The site on this flavodoxin domain-containing protein from Lachnospiraceae posed a problem of mixed chemistry. A helix displaying leucine and methionine side chains lay beside loops and a strand bearing small and aromatic residues, with charged groups among them. A binder had to cover the nonpolar surface while leaving the polar groups either a partner or access to water.

Target sequence: MKISAGKISAGKAVTSDAGSGIMGAGGEMRMDTIIIYGSCYGTTKIYAEALAERMGLHAVPYDRAGNLGGYQKIIYLGGLYAGSVKGLAKTVRKIDPTACRRFTVITVGLADPEDEKYVRNIRTSAGRQIPETLREKSEFYHLRGGIDYARLNFMHRTLMKLLYDQVKKKPLEDQGAETRAIIETYGKKVDFMDMGRLDDLARRLG

Starting minibinder, 71 residues: MDKLELIKQLVRFALSVDFDNEDAEKEWEKYVRRVLIILQKALGSENFEKRFRKYMKKIKELVKKLKKKEQ

The binder met this site with its first two helices and adjoining loops. All structures and outcomes described here were computed, not measured.

## Variant 1: L4→T, L36→A

Together, L4→T in helix 1 and L36→A in helix 2 were predicted to stabilize the complex greatly. L4 had rested against target Q166 and V167, whereas threonine hydrogen-bonded to Q166. Alanine kept leucine's contact with target T158 but not L159, and binder K8 gained a salt bridge to target E178. Both substitutions were carried forward, their separate contributions unknown.

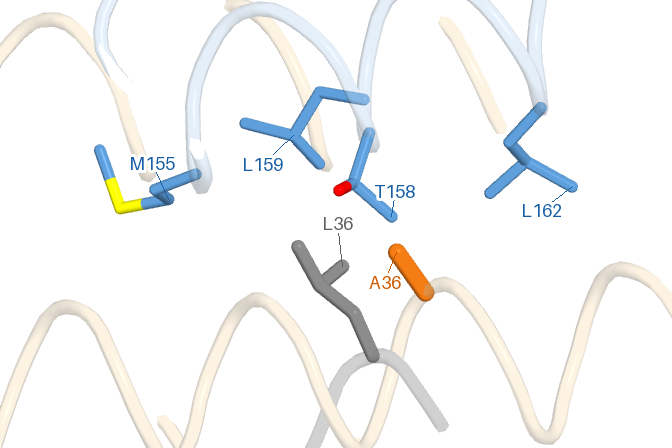
L36→A near target T158 and L159, with the old side chain gray, the new one orange and target residues blue. These views use one predicted model apiece and draw its polar contacts as dashes; only those that persist from model to model count as bonds in the text.

## Variant 2: L10→Y, A36→K

L10→Y with A36→K gave a far poorer predicted binder than the best design so far. L10 had touched target L159, and A36 target T158, but the variant could not be placed reliably. A bulky phenol and a charged amine may have fitted badly against this largely nonpolar surface.

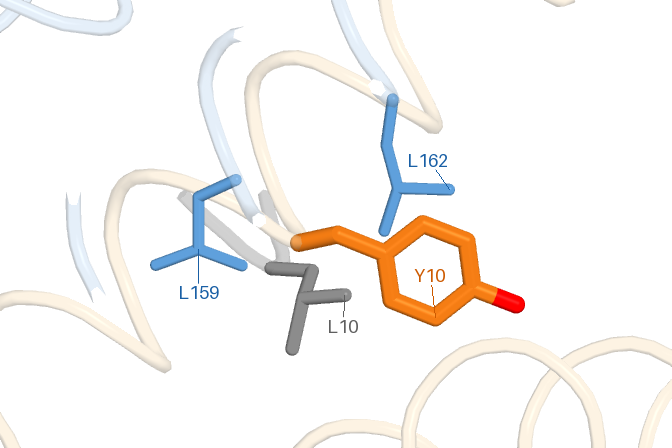
L10→Y beside target L159 and L162.

## Variant 3: L15→F, Q40→N, K64→A

Combining L15→F, Q40→N and K64→A produced a better predicted binder. On helix 1, phenylalanine kept leucine's contacts with target Y81, H156 and K86 and added M1 and C40, perhaps because its ring filled the space more fully. Binder N40 retained the hydrogen bond to target D165 and leaned on L162 instead of K161. Position 64, in helix 3, had no lasting contact either way. All three were kept.

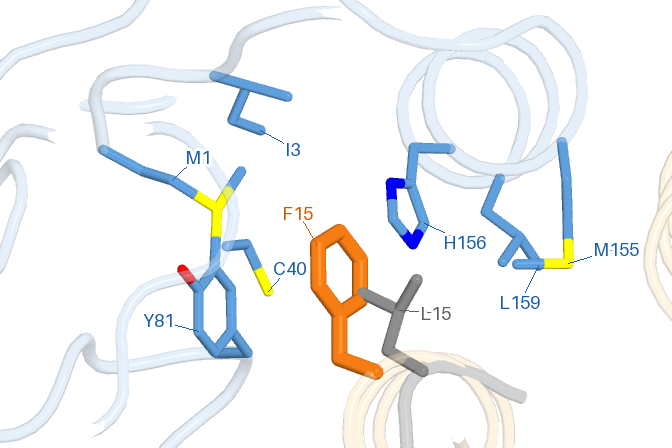
L15→F among target M1, C40, Y81 and H156.

## Variant 4: L10→I, V11→K, L43→N

L10→I, V11→K and L43→N were predicted to destabilize the complex severely. Isoleucine only grazed target L159, and lysine reached target M160 where valine had met A82. In the loop after helix 2, asparagine lost leucine's contacts with target L162, D165 and Q166. Reduced nonpolar packing and a charge in greasy surroundings were both plausible costs.

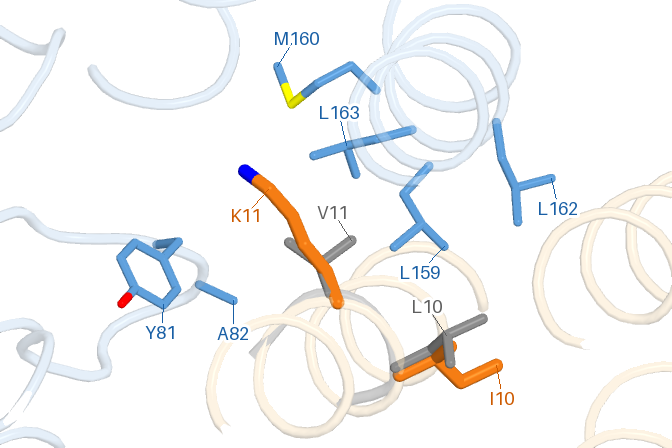
V11→K and L10→I near target A82, L159 and M160.

## Variant 5: T4→I, L43→D

With T4→I and L43→D, the design was a poorer predicted binder. Isoleucine touched target Q166, V167 and K170 but could not supply threonine's hydrogen bond. Aspartate gave up leucine's hold on the target helix, possibly disfavored by the like charge of target D165. The salt bridge from binder K8 to target E178 also disappeared.

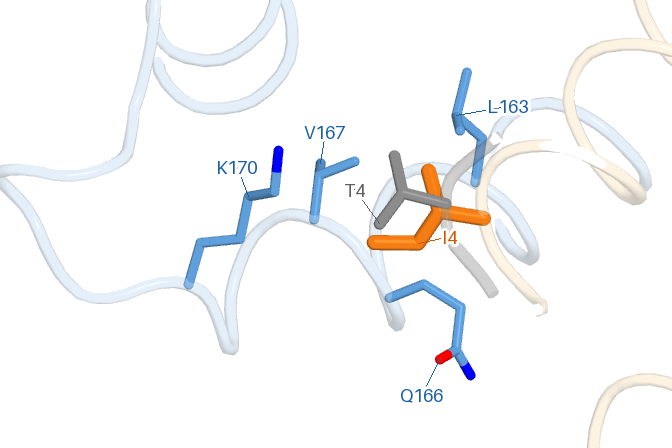
T4→I beside target Q166, V167 and K170.

## Variant 6: I7→L, R12→Q, F15→A

The helix 1 substitutions I7→L, R12→Q and F15→A made a much poorer predicted binder. Position 7 still met target L162, L163 and Q166. Glutamine, however, lacked arginine's hydrogen bond to the target backbone at A82, and alanine merely brushed target K86 and H156 where the ring had packed broadly. Either loss could have mattered.

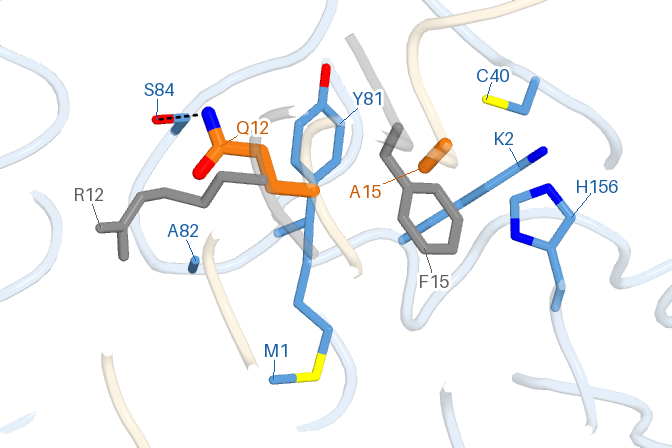
F15→A and R12→Q near target Y81, A82, S84 and H156.

## Variant 7: F15→W, R33→N, A36→N

F15→W, R33→N and A36→N were predicted to destabilize the complex markedly. Tryptophan reached target Y41 and M160, N33 lost arginine's contacts with target F154 and T158, and position 36 moved from target T158 and L159 to L162. The whole binder shifted, and T4 lost its hydrogen bond to target Q166. The larger residues at 15 and 36 may not have fitted the earlier arrangement.

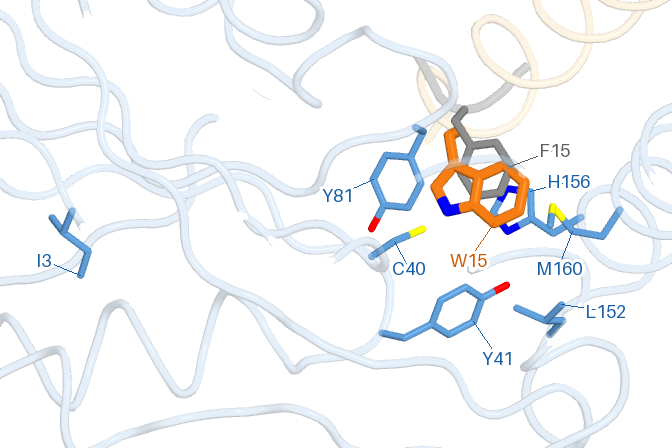
F15→W among target C40, Y41, Y81, H156 and M160.

## Variant 8: A14→V, R33→H

Pairing A14→V with R33→H yielded a far poorer predicted binder. A14, on helix 1, had skimmed target M155 and L159, but the binder now docked differently, with valine against target Q166. Histidine kept none of arginine's contacts. There may have been too little room for a branched side chain at 14.

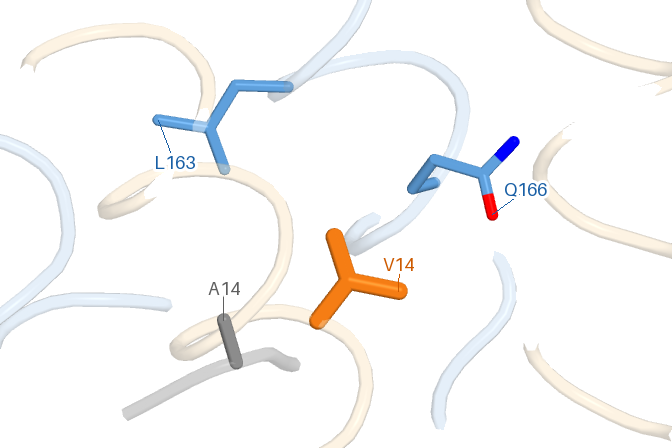
A14→V near target L163 and Q166, with the old binder superimposed on the new pose.

## Variant 9: T4→L, G44→D

T4→L and G44→D left predicted binding about the same, and the variant was not adopted. Leucine exchanged the hydrogen bond to target Q166 for packing against Q166 and V167. In the loop, where glycine had made no lasting contact, aspartate formed a salt bridge with target K169. The effects may have been small or may have cancelled.

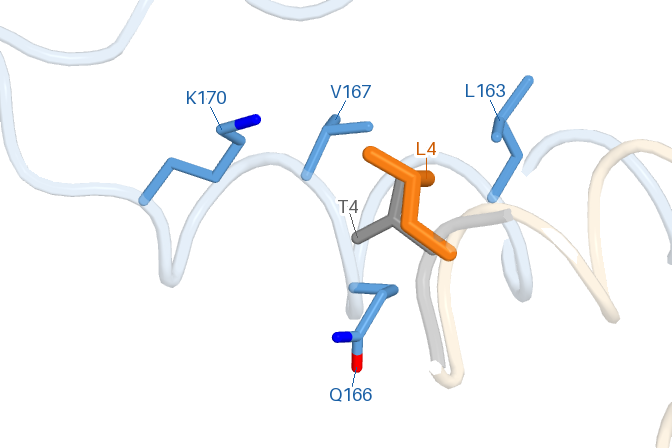
T4→L beside target Q166, V167 and K170.

## Variant 10: F19→L, N21→D, G44→D

The loop substitutions F19→L, N21→D and G44→D were predicted neither to stabilize nor to destabilize the complex. Positions 19 and 21 had no settled target partner before or after. D44 again paired with target K169, but an exposed salt bridge competes with water and may have added little.

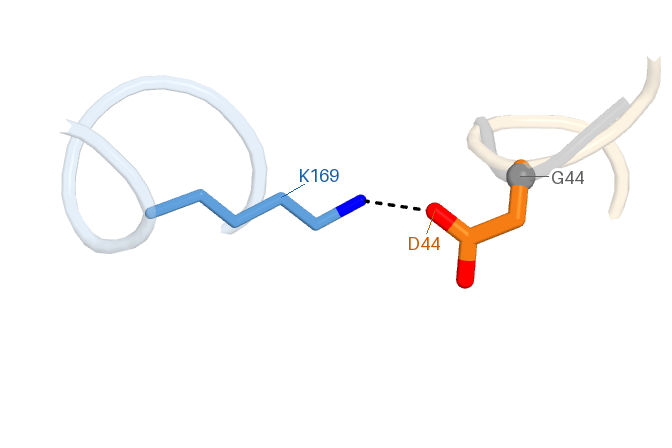
G44→D beside target K169.

## Variant 11: E22→P, R33→A, K69→M

E22→P, R33→A and K69→M gave a comparable predicted binder. Positions 22 and 69 lay outside the interface. Alanine still touched target F154, and although arginine's hydrogen bond to target T158 was gone, binder I37 now met that threonine. The arginine therefore appeared dispensable.

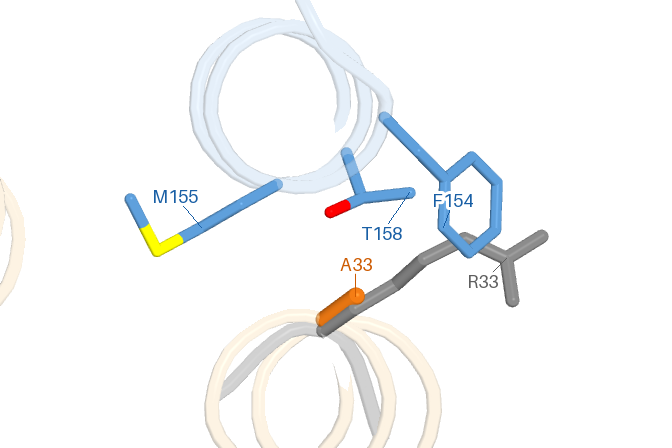
R33→A near target F154, M155 and T158.

## Variant 12: V11→I, F15→T, R33→S

Predicted binding hardly changed with V11→I, F15→T and R33→S. Isoleucine added target L159 and L163 to valine's contact with A82. Of their earlier target partners, position 15 retained only Y81 and position 33 only F154. Extra packing at 11 and a new salt bridge from binder D18 to target K90 may have offset the missing ring.

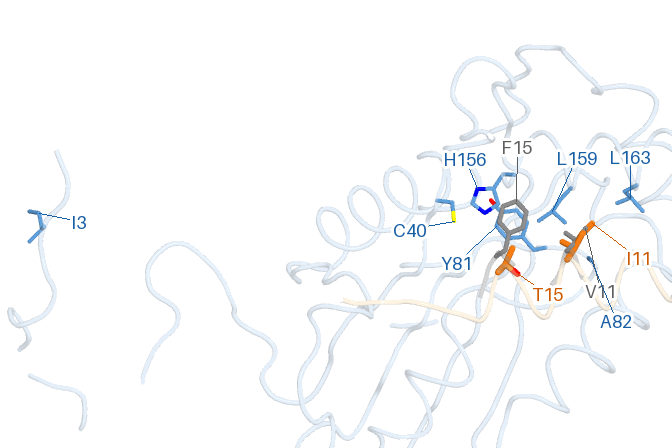
F15→T and V11→I near target Y81, A82, L159 and L163.

## Variant 13: K3→S, L10→M, R12→K

K3→S, L10→M and R12→K resulted in a much poorer predicted binder. K3 had grazed target Q166, L10 had covered target L159, and R12 had hydrogen-bonded to target A82. No dependable arrangement emerged for the variant, so its contacts could not explain the result. Preserving nonpolar character at 10 and charge at 12 was not enough in this combination.

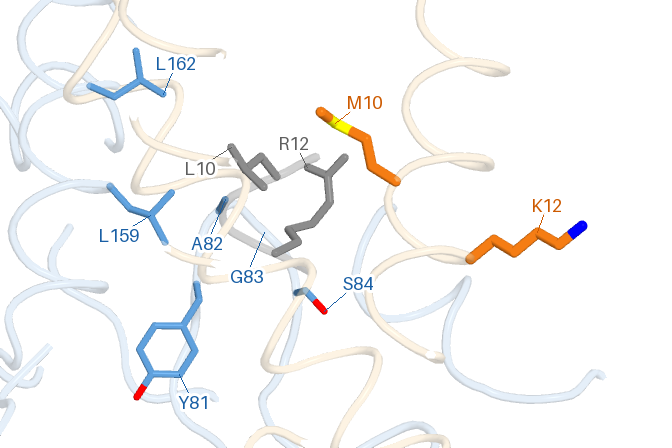
R12→K and L10→M near target A82, S84 and L159, with the variant superimposed on the earlier design's pose.

## Variant 14: V11→I, K54→E

V11→I with K54→E made neither a better nor a poorer predicted binder. Isoleucine again extended from target A82 to L159 and L163, while position 54 in helix 3 stayed out of the interface. The added packing brought no clear benefit here, and variant 3 remained the best design so far.

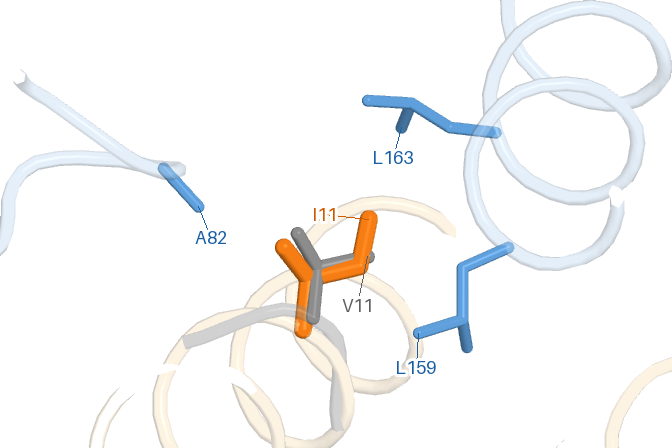
V11→I beside target A82, L159 and L163.

## Variant 15: L10→E, D18→N, L43→I

L10→E, D18→N and L43→I were predicted to destabilize the complex strongly. The binder's placement became uncertain, leaving the new contacts unknown. Glutamate would have brought a charge to target L159, asparagine could not reproduce the salt bridge to target K86, and isoleucine changed the shape presented to target L162. Any of these might have contributed.

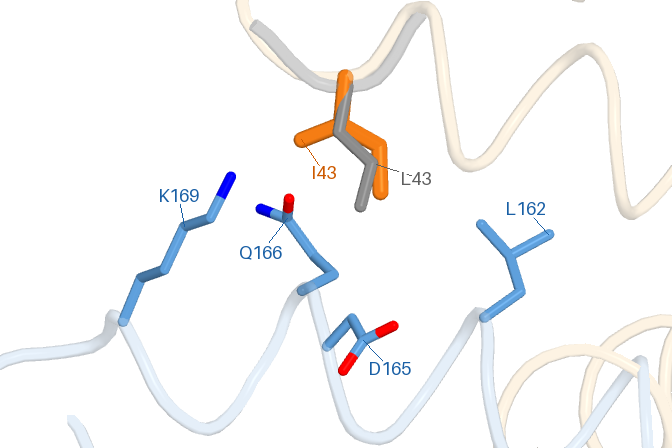
L43→I near target L162, D165 and Q166, with the variant overlaid on the earlier design's pose.

## Variant 16: V11→I, R33→A, G44→D

Brought together, V11→I, R33→A and G44→D were predicted to stabilize the complex. Isoleucine reached beyond target A82 to Y81, L159 and L163. Alanine gave up arginine's hydrogen bond but lay against target F154 and T158, as binder I37 now did too. D44 paired with target K169, and binder D18 gained a salt bridge to target K90. Each substitution had appeared in a neutral variant, so small benefits may have accumulated. All three were carried forward.

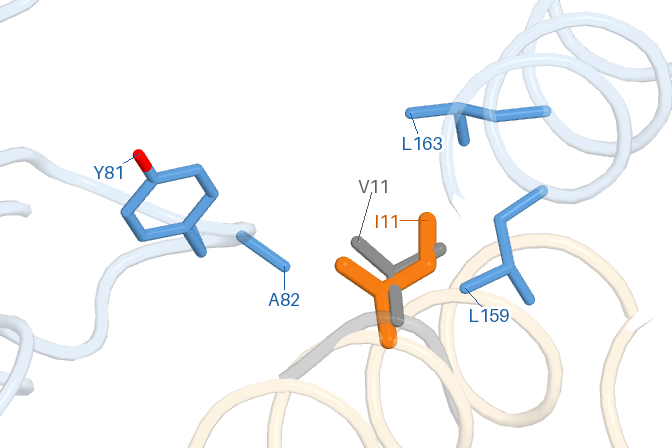
V11→I among target Y81, A82, L159 and L163.

## Variant 17: F15→W, D18→E

F15→W and D18→E gave a poorer predicted binder than variant 16. Tryptophan hydrogen-bonded to target H156 and reached Y41 and M160, but the backbone hydrogen bond to target K86 was lost. The longer glutamate gave up aspartate's links to target Y62, K86 and K90 and sat near target D63, which probably repelled it.

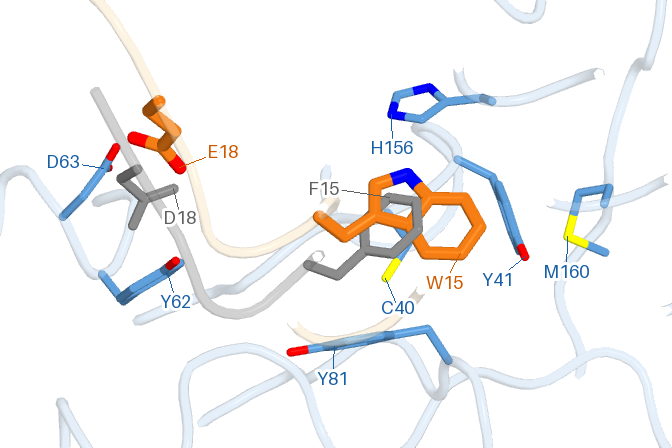
F15→W and D18→E near target Y41, Y62, D63 and H156.

## Variant 18: E29→K, D44→E

E29→K and D44→E had no appreciable effect on predicted stability and were not kept. Lysine on helix 2 lay against target M155 as glutamate had, suggesting that this contact did not depend on charge. E44 preserved the salt bridge to target K169.

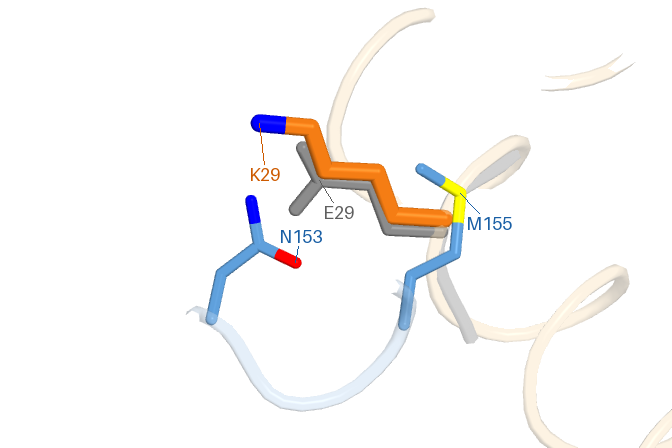
E29→K beside target N153 and M155.

## What the predictions favored

The best design overall was variant 16, a far better predicted binder than the start. It carried L4→T, V11→I, L15→F, R33→A, L36→A, Q40→N, G44→D and K64→A.

Final sequence: MDKTELIKQLIRFAFSVDFDNEDAEKEWEKYVARVAIILNKALDSENFEKRFRKYMKKIKELVAKLKKKEQ

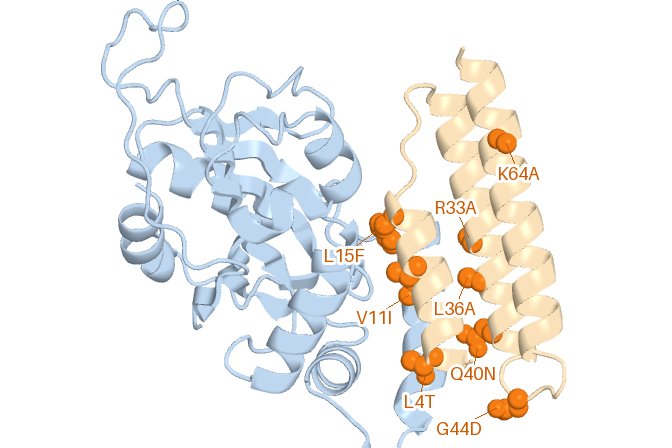
The whole final complex, with the target pale blue, the binder pale orange and side chains that differ from the start as orange spheres.

The predictions favored a nonpolar core, with binder I7, L10, I11 and L43 covering the strip formed by target L159, L162 and L163. Phenylalanine at 15 suited the surface around target Y81 and H156, although threonine was tolerated alongside I11. On helix 2, small residues at 33 and 36 fitted against target F154, T158 and L159.

Around that core, the favored design matched polar groups. Binder T4 hydrogen-bonded to target Q166, R12 to the backbone of target A82, and N40 to target D165. Binder K8 paired with target E178, aspartate at 18 with target K86 and K90, and either acidic residue at 44 with target K169.

The changes to avoid were inferred from combinations, so none was individually established. Every variant that replaced binder L10, R12, D18 or L43 was a poorer predicted binder, as were those with lysine at 11, valine at 14, tryptophan at 15 or a larger polar residue at 36.